The binder covered a surface formed by exposed β-strand, a neighboring helix and adjoining loops on UPF0102 protein D6744_08395 from Planctomycetota. Structures and outcomes were all computed rather than measured, and every effect on binding reflects how a model that predicts structures judged the interface.

The target sequence, possibly one domain of the protein, was: MADPRAELGLRGERAAERLLKRRGLRLIQRRFACSAGEIDLIMRDGECVVFVEVKTQSDDTHLAPYERVTREKQRRIGRAARFYVTNLRRPPAACRFDVVSVLLPAGQKPRVEHFPDAFIPPAWD

The starting design, a 94-residue minibinder, was: KKVKFKEGKGSFEVKSEKDEDGKPIISGEIVVELEDGTIWKTSGEFAADPDVEMSPNFMPDIDKLSKKDQKTIKKTFKKAFKVIDKFIKEAKEQ

Here is the predicted structure of the unmutated complex.
Amino acid sequence: MADPRAELGLRGERAAERLLKRRGLRLIQRRFACSAGEIDLIMRDGECVVFVEVKTQSDDTHLAPYERVTREKQRRIGRAARFYVTNLRRPPAACRFDVVSVLLPAGQKPRVEHFPDAFIPPAWD
Amino acid sequence: KKVKFKEGKGSFEVKSEKDEDGKPIISGEIVVELEDGTIWKTSGEFAADPDVEMSPNFMPDIDKLSKKDQKTIKKTFKKAFKVIDKFIKEAKEQ
């Protein structure tokens, strides 16, 4: 049987990707994973590489999503991003870390909010 | 459509499938077993039409690993990305 939490996460990531594309970003890679960590979406905004954390919820009673990206999670994202950038053929002109909040209420349209430059991981710079 | 590779301690699988809209999805998983027994994995899905000058053709940061592990990783990743680049190119031509 399919895991409902995994299905919810996949739906959230697709909704985030659609919003970001409508805002002019272009997809580079989904679900990058390495031993150091994971990144949900990697997008391009002009010459900027954008690392995106997607926070998906089924109800709206919780705290703001970027406030729920813990320091430890930020650290893992930053390590994965450094791994990714270090191995690019050409270094990017700029990088940033965004959060996308996705609310998927049962039987309703997704509600998607984009928070550009939501955080700078510890020790990133 | 998929390509599997295994040679010694390195392996990968790269797939090209279609999503529910008929658009190609290219995914890959690369696995290397290090000399100390640690399993090292990297995976992801790539855009089928990546009009990006910064498309990844990357190697992991491996300078702290043994020379043998470095050689295995470099060989395995190089072959995997060759297949990924081929699948992306083919998807763009459709």

The binder's fourth strand paired with the target through backbone hydrogen bonds, from S43, E45 and A47 to target A33, R30 and I28, respectively. Each mutant was built on and compared with the template, meaning the best design up to that point. All substitutions were in the binder.

D to G at position 51 gave a predicted gain. The loop aspartate had only grazed target R26 and R44, and glycine stayed marginally near R44, while binder T42 gained a contact with target F32. Glycine may have let the loop settle more easily, although the local contacts offered no clear explanation. This mutant became the template.

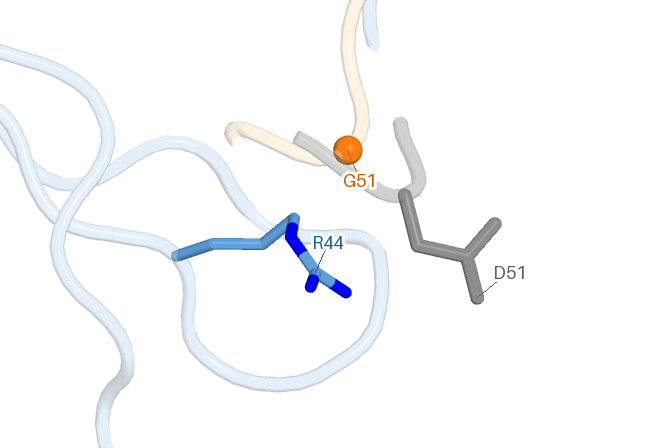
D to G at position 51 near target R44, with the old binder laid onto the new pose; close-ups show the old side chain in gray, the new one in orange and target residues in blue. The close-ups each come from a single predicted structure, whose polar contacts are dashed; the discussion ignores those that don't recur across predictions.

F to I at position 77 was computed to be unfavorable. From the binder's helix, phenylalanine had rested against target F83, whereas isoleucine made no consistent contact, and binder T42 lost its contact with target F32. The shorter side chain probably could not reach the aromatic patch. The template was kept.

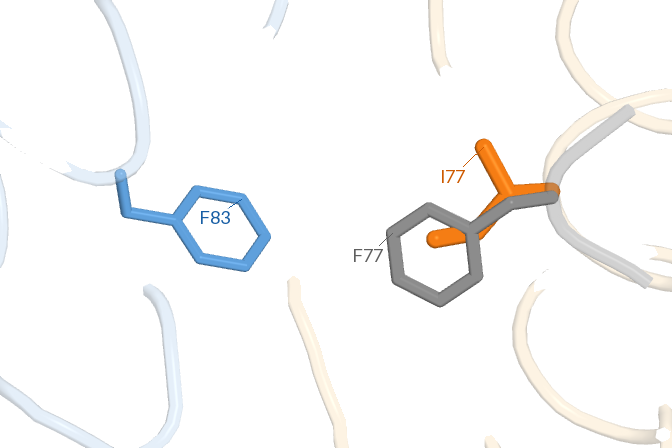
F to I at position 77, with target F83.

T to L at position 42, together with F to Y at position 58, made the design more likely to bind, by the model. On the fourth strand, leucine retained threonine's contacts with target F32 and C34 and also reached F83, which binder F77 no longer contacted. Loop residue 58 gave up a backbone hydrogen bond to target N87 and only skirted T86 and N87. Leucine suited the nonpolar patch chemically, but the two effects were not separated. Both substitutions were carried forward.

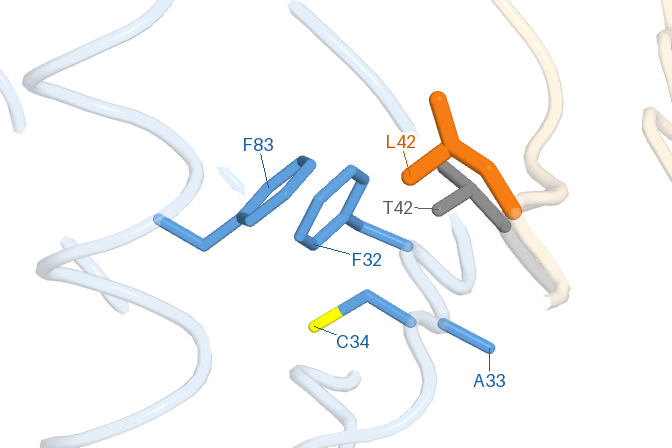
T to L at position 42, with target F32, A33, C34 and F83.

A predicted loss followed D to F at position 49. The loop aspartate had formed a salt bridge with target R26, whereas phenylalanine merely brushed L27. Binder I39 gained a backbone hydrogen bond to target S35, but L42 lost contact with target C34. The ring apparently offered too little to replace the charge pair, and it was not retained.

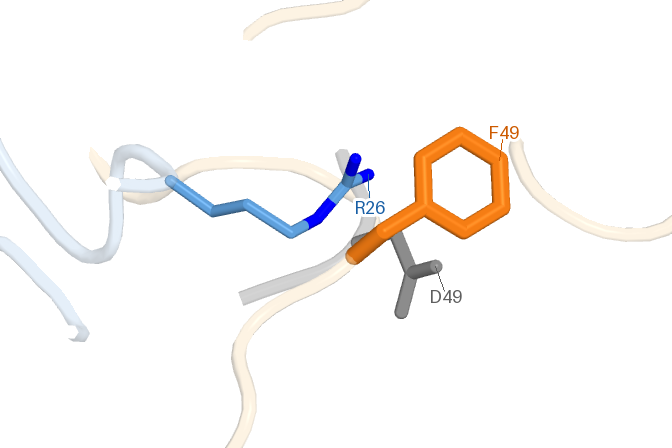
D to F at position 49, with target R26.

Combining D to N at position 21 with M to A at position 54 was computed to be strongly unfavorable. Loop residue D21 had made no consistent target contact, while M54, on the fifth strand, had lain against target Y84 and N87. The model could not place the mutant reliably, so its contacts were unknown and neither substitution could be singled out. Both were discarded.

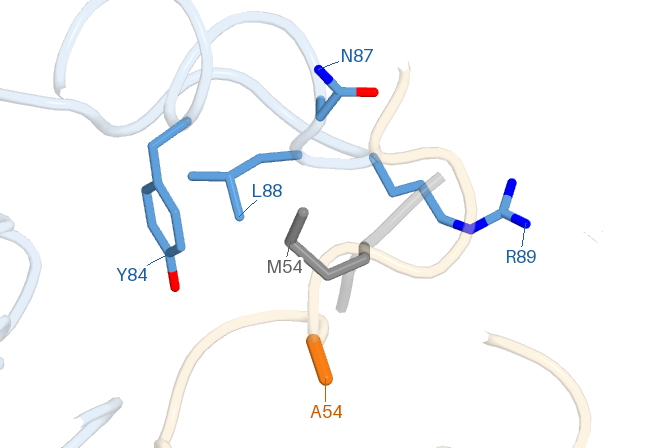
M to A at position 54, with the mutant laid onto the earlier pose beside target Y84, N87, L88 and R89.

With E to Q at position 53, the design was less likely to bind, by the model. This fifth-strand residue kept its backbone pairing and side-chain contact with target R89, but its salt bridge became a neutral hydrogen bond. Because the two side chains are nearly the same shape, the negative charge was probably what mattered. Glutamate stayed in the template.

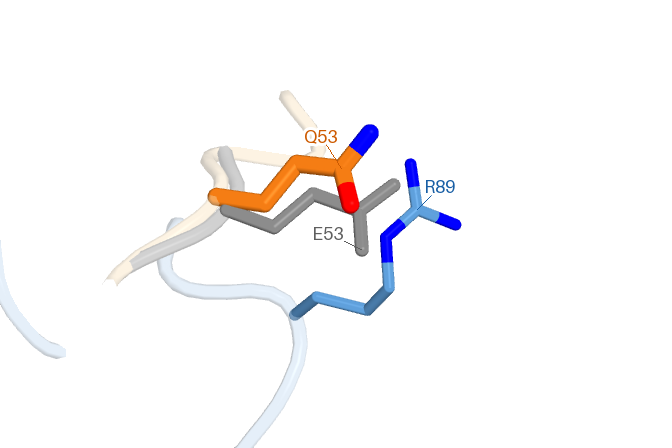
E to Q at position 53, with target R89.

S to K at position 55, paired with P to T at position 60, produced a predicted loss. On the fifth strand, lysine preserved serine's backbone pairing with target N87 and its contact with R89, though it brought a positive charge near that arginine. In the loop, threonine lost proline's contact with target F83. Either change could have been responsible, and neither was kept.

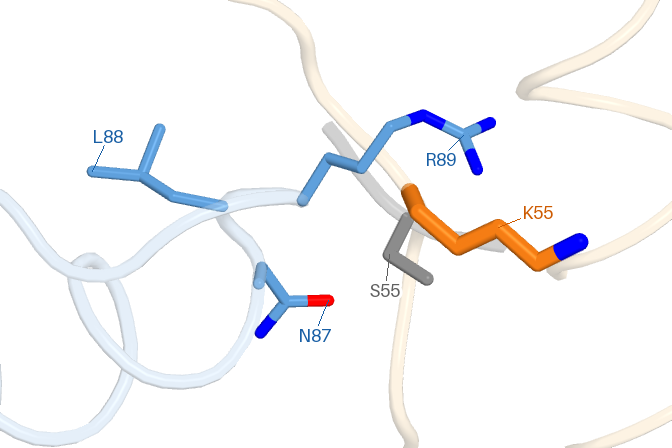
S to K at position 55, with target N87, L88 and R89.

The mutant carrying S to E at position 43 and F to A at position 77 showed a large predicted loss. Glutamate lacked serine's backbone pairing with target A33 and lay only loosely along Q29 and R31 to A33. Alanine gave up the faint contact of binder F77 with target N87. Disturbed strand pairing was a plausible cause, as was weaker support for the binder's helix. The template was unchanged.

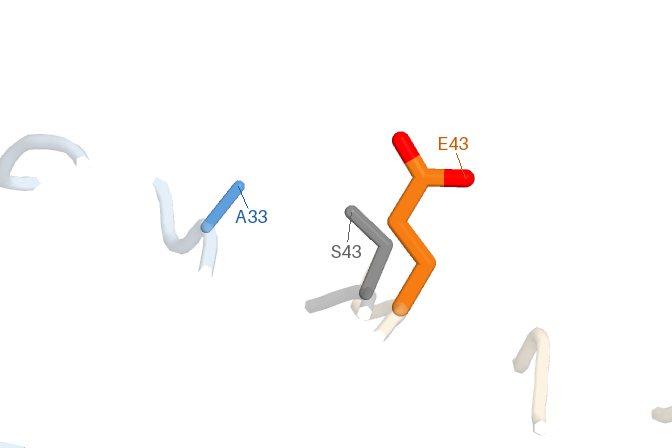
S to E at position 43, with target A33.

S to M at position 55 was unfavorable in the computation. The backbone pairing with target N87 disappeared, and methionine scarcely reached R89. Binder E53 also lost its backbone pairing with R89, while V52 and M54 lost contact with target L88 and N87, respectively. A long side chain here seemed to fit poorly, in this case loosening the fifth strand, so serine was retained.

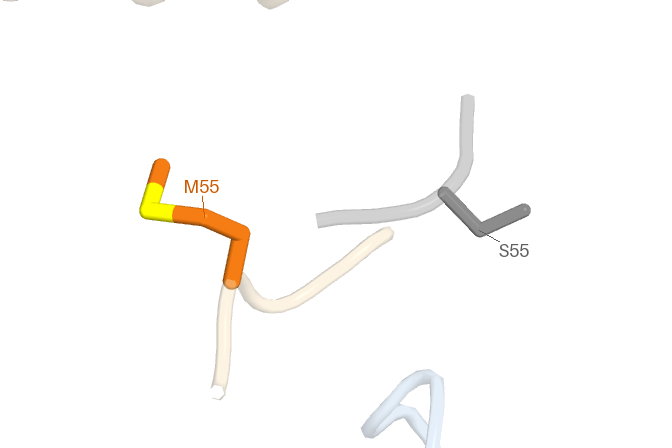
S to M at position 55, with the old binder laid onto the new pose and no target residue close enough to be drawn.

E to W at position 45 left the design far less likely to bind, by the model. Glutamate had held target R30 through both backbone pairing and a salt bridge, and no dependable complex was obtained with tryptophan. The bulky, neutral ring could not supply the charge pair and may have crowded the paired strands. The substitution was dropped.

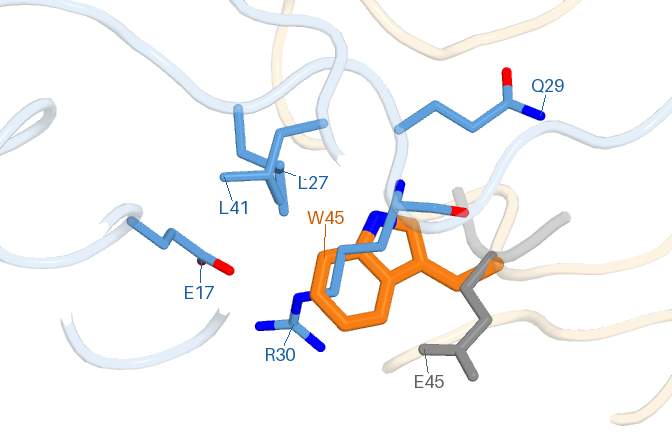
E to W at position 45, with the mutant laid onto the earlier pose beside target E17, L27, Q29, R30 and L41.

F to I at position 46 was computed to be favorable. Both side chains sat against target Q29, so the contact differences lay elsewhere. Binder W40 gained a contact with target S35, and Y58 with F83 and N87, while binder M54 and S55 lost contacts with N87 and R89, respectively. Isoleucine, being β-branched, favors strand geometry and may have seated the fourth strand better. This mutant became the template.

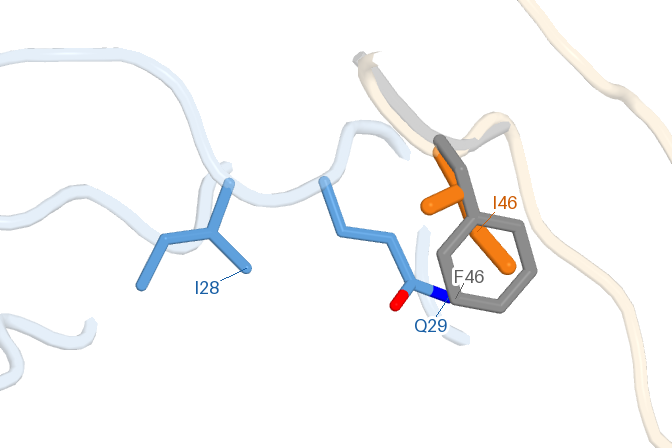
F to I at position 46, with target I28 and Q29.

A large predicted loss came from I to Y at position 46 combined with N to R at position 57. Tyrosine still met target Q29, and the loop arginine bonded to the backbone of target T86 and L88, where asparagine had only grazed N87. Binder M54, Y58 and M59 also made new contacts, but E20, V52 and Y58 lost theirs with target R14, I28 and F83, respectively. Added contacts thus did not ensure a better prediction, and the cause remained unresolved. Neither substitution was adopted.

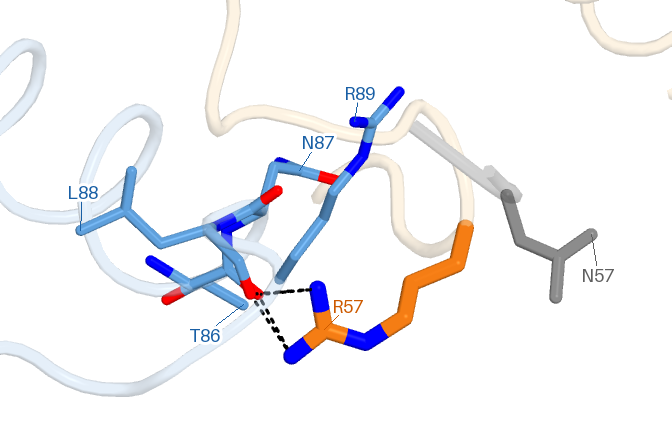
N to R at position 57, with target T86, N87, L88 and R89.

K to F at position 41 was computed to be unfavorable. This fourth-strand residue kept its backbone hydrogen bonds to target S35, and the ring added contacts with A33, C34 and S35. These contacts did not account for the result, and lysine was kept.

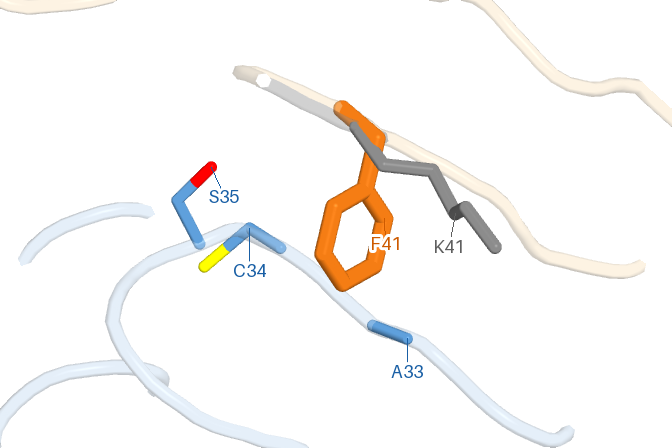
K to F at position 41, with target A33, C34 and S35.

For E to R at position 20, the model predicted a large loss. The loop glutamate had lain against target R14 and formed a salt bridge with it, whereas arginine made no lasting contact. Binder K23 also came close to target K21, another positive charge. Repulsion from this basic patch was the likely cause, and the template stood.

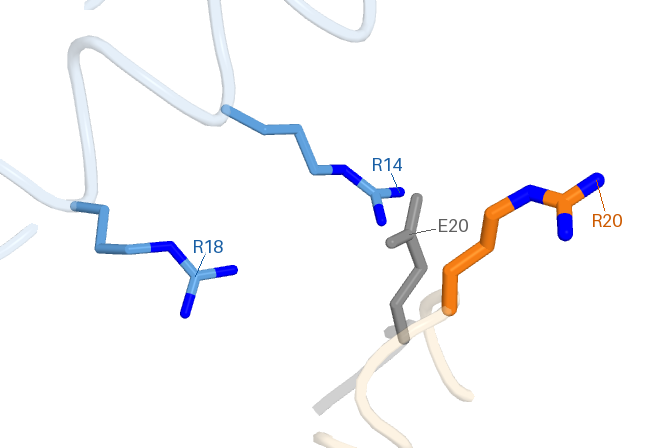
E to R at position 20, with target R14 and R18.

G to E at position 44 was strongly unfavorable in the computation. Glycine had sat between the backbone-paired binder residues S43 and E45, in light contact with target Q29 to F32. With glutamate, the binder's placement became uncertain. There may have been little room for a side chain within the paired segment, and glycine was retained.

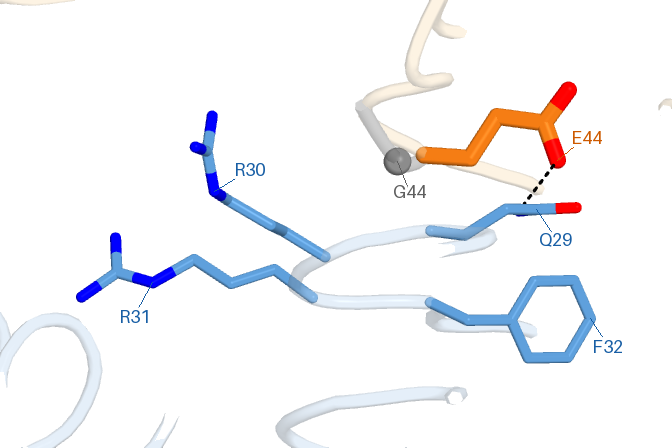
G to E at position 44, with target Q29, R30, R31 and F32.

M to E at position 54 made little predicted difference. In this template, methionine had only skimmed target Q29, Y84 and N87 to R89, and glutamate made no regular contact. Elsewhere, binder E45 and Y58 gained contacts, W40 and V52 lost some, and D19 approached the like-charged target E17. Methionine therefore appeared dispensable here, which cautioned against blaming its removal alone for the earlier result with alanine. The template was not replaced.

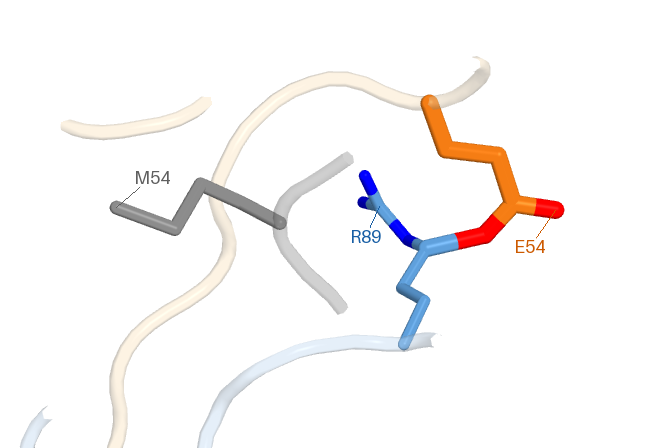
M to E at position 54 near target R89, with the old binder laid onto the new pose.

E to Q at position 20, with K to E at position 23, yielded a predicted gain. Glutamine stayed against target R14 without the salt bridge, and position 23, on the third strand, had no stable contact before or after. Binder M54 gained contacts with target N87 and L88, and Y58 with T86, while W40 and V52 lost contacts. The pair made the binder more negative overall, which may have suited the arginine-rich surface, but neither substitution could be credited alone. Both entered the template.

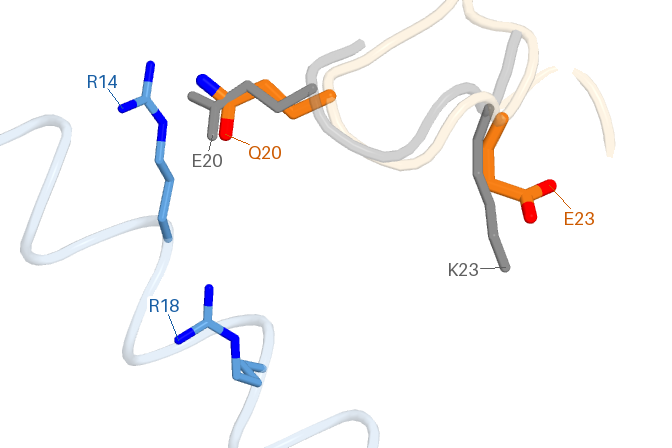
E to Q at position 20 and K to E at position 23, with target R14 and R18.

Returning Y to F at position 58 made binding less likely, by the model. The loop residue exchanged its contact with target T86 for a backbone hydrogen bond to N87. Binder S55 regained contact with target R89, but M54 and D61 lost contact with L88 and F83, respectively. The hydroxyl may have helped position the loop against the end of the target helix, and tyrosine was kept.

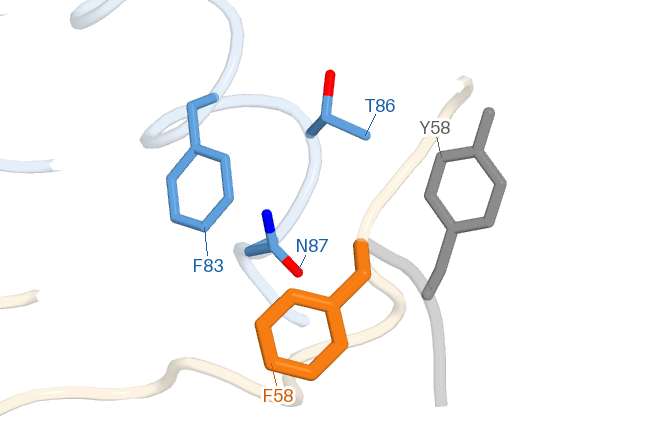
Y to F at position 58, with target F83, T86 and N87.

The best design overall carried the substitutions giving Q20, E23, L42, I46, G51 and Y58. Its interface was modelled with confidence, and it was predicted to be far more likely to bind than the starting design.

Its sequence was: KKVKFKEGKGSFEVKSEKDQDGEPIISGEIVVELEDGTIWKLSGEIAADPGVEMSPNYMPDIDKLSKKDQKTIKKTFKKAFKVIDKFIKEAKEQ

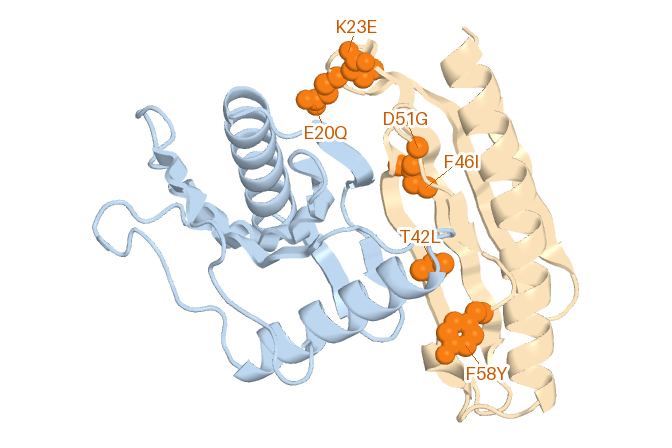
The whole final complex, with the target in pale blue, the binder in pale orange and side chains that differ from the start as orange spheres.

Overall, the predictions favored two stretches of backbone pairing: binder K41, S43, E45 and A47 with target S35, A33, R30 and I28, and binder E53 and S55 with target R89 and N87. Within them, glycine at 44, β-branched isoleucine at 46 and the small serine at 55 were preferred. Acidic side chains at binder positions 45, 49 and 53 met target R30, R26 and R89, with binder D19 also bridging to R30. Nonpolar contact centered on binder L42, against target F32, C34 and F83, supported by the loop from Y58 to D61 along target F83 and T86, where tyrosine was favored at 58. Position 20 accommodated glutamate or glutamine beside target R14, and loop position 51 favored glycine over aspartate.

The predictions argued against a positive charge facing target R14, removing the acids at binder positions 45, 49 or 53, and long side chains at 44 or 55. They also disfavored replacing binder F77 with isoleucine, or introducing phenylalanine at 41 despite the contacts it added.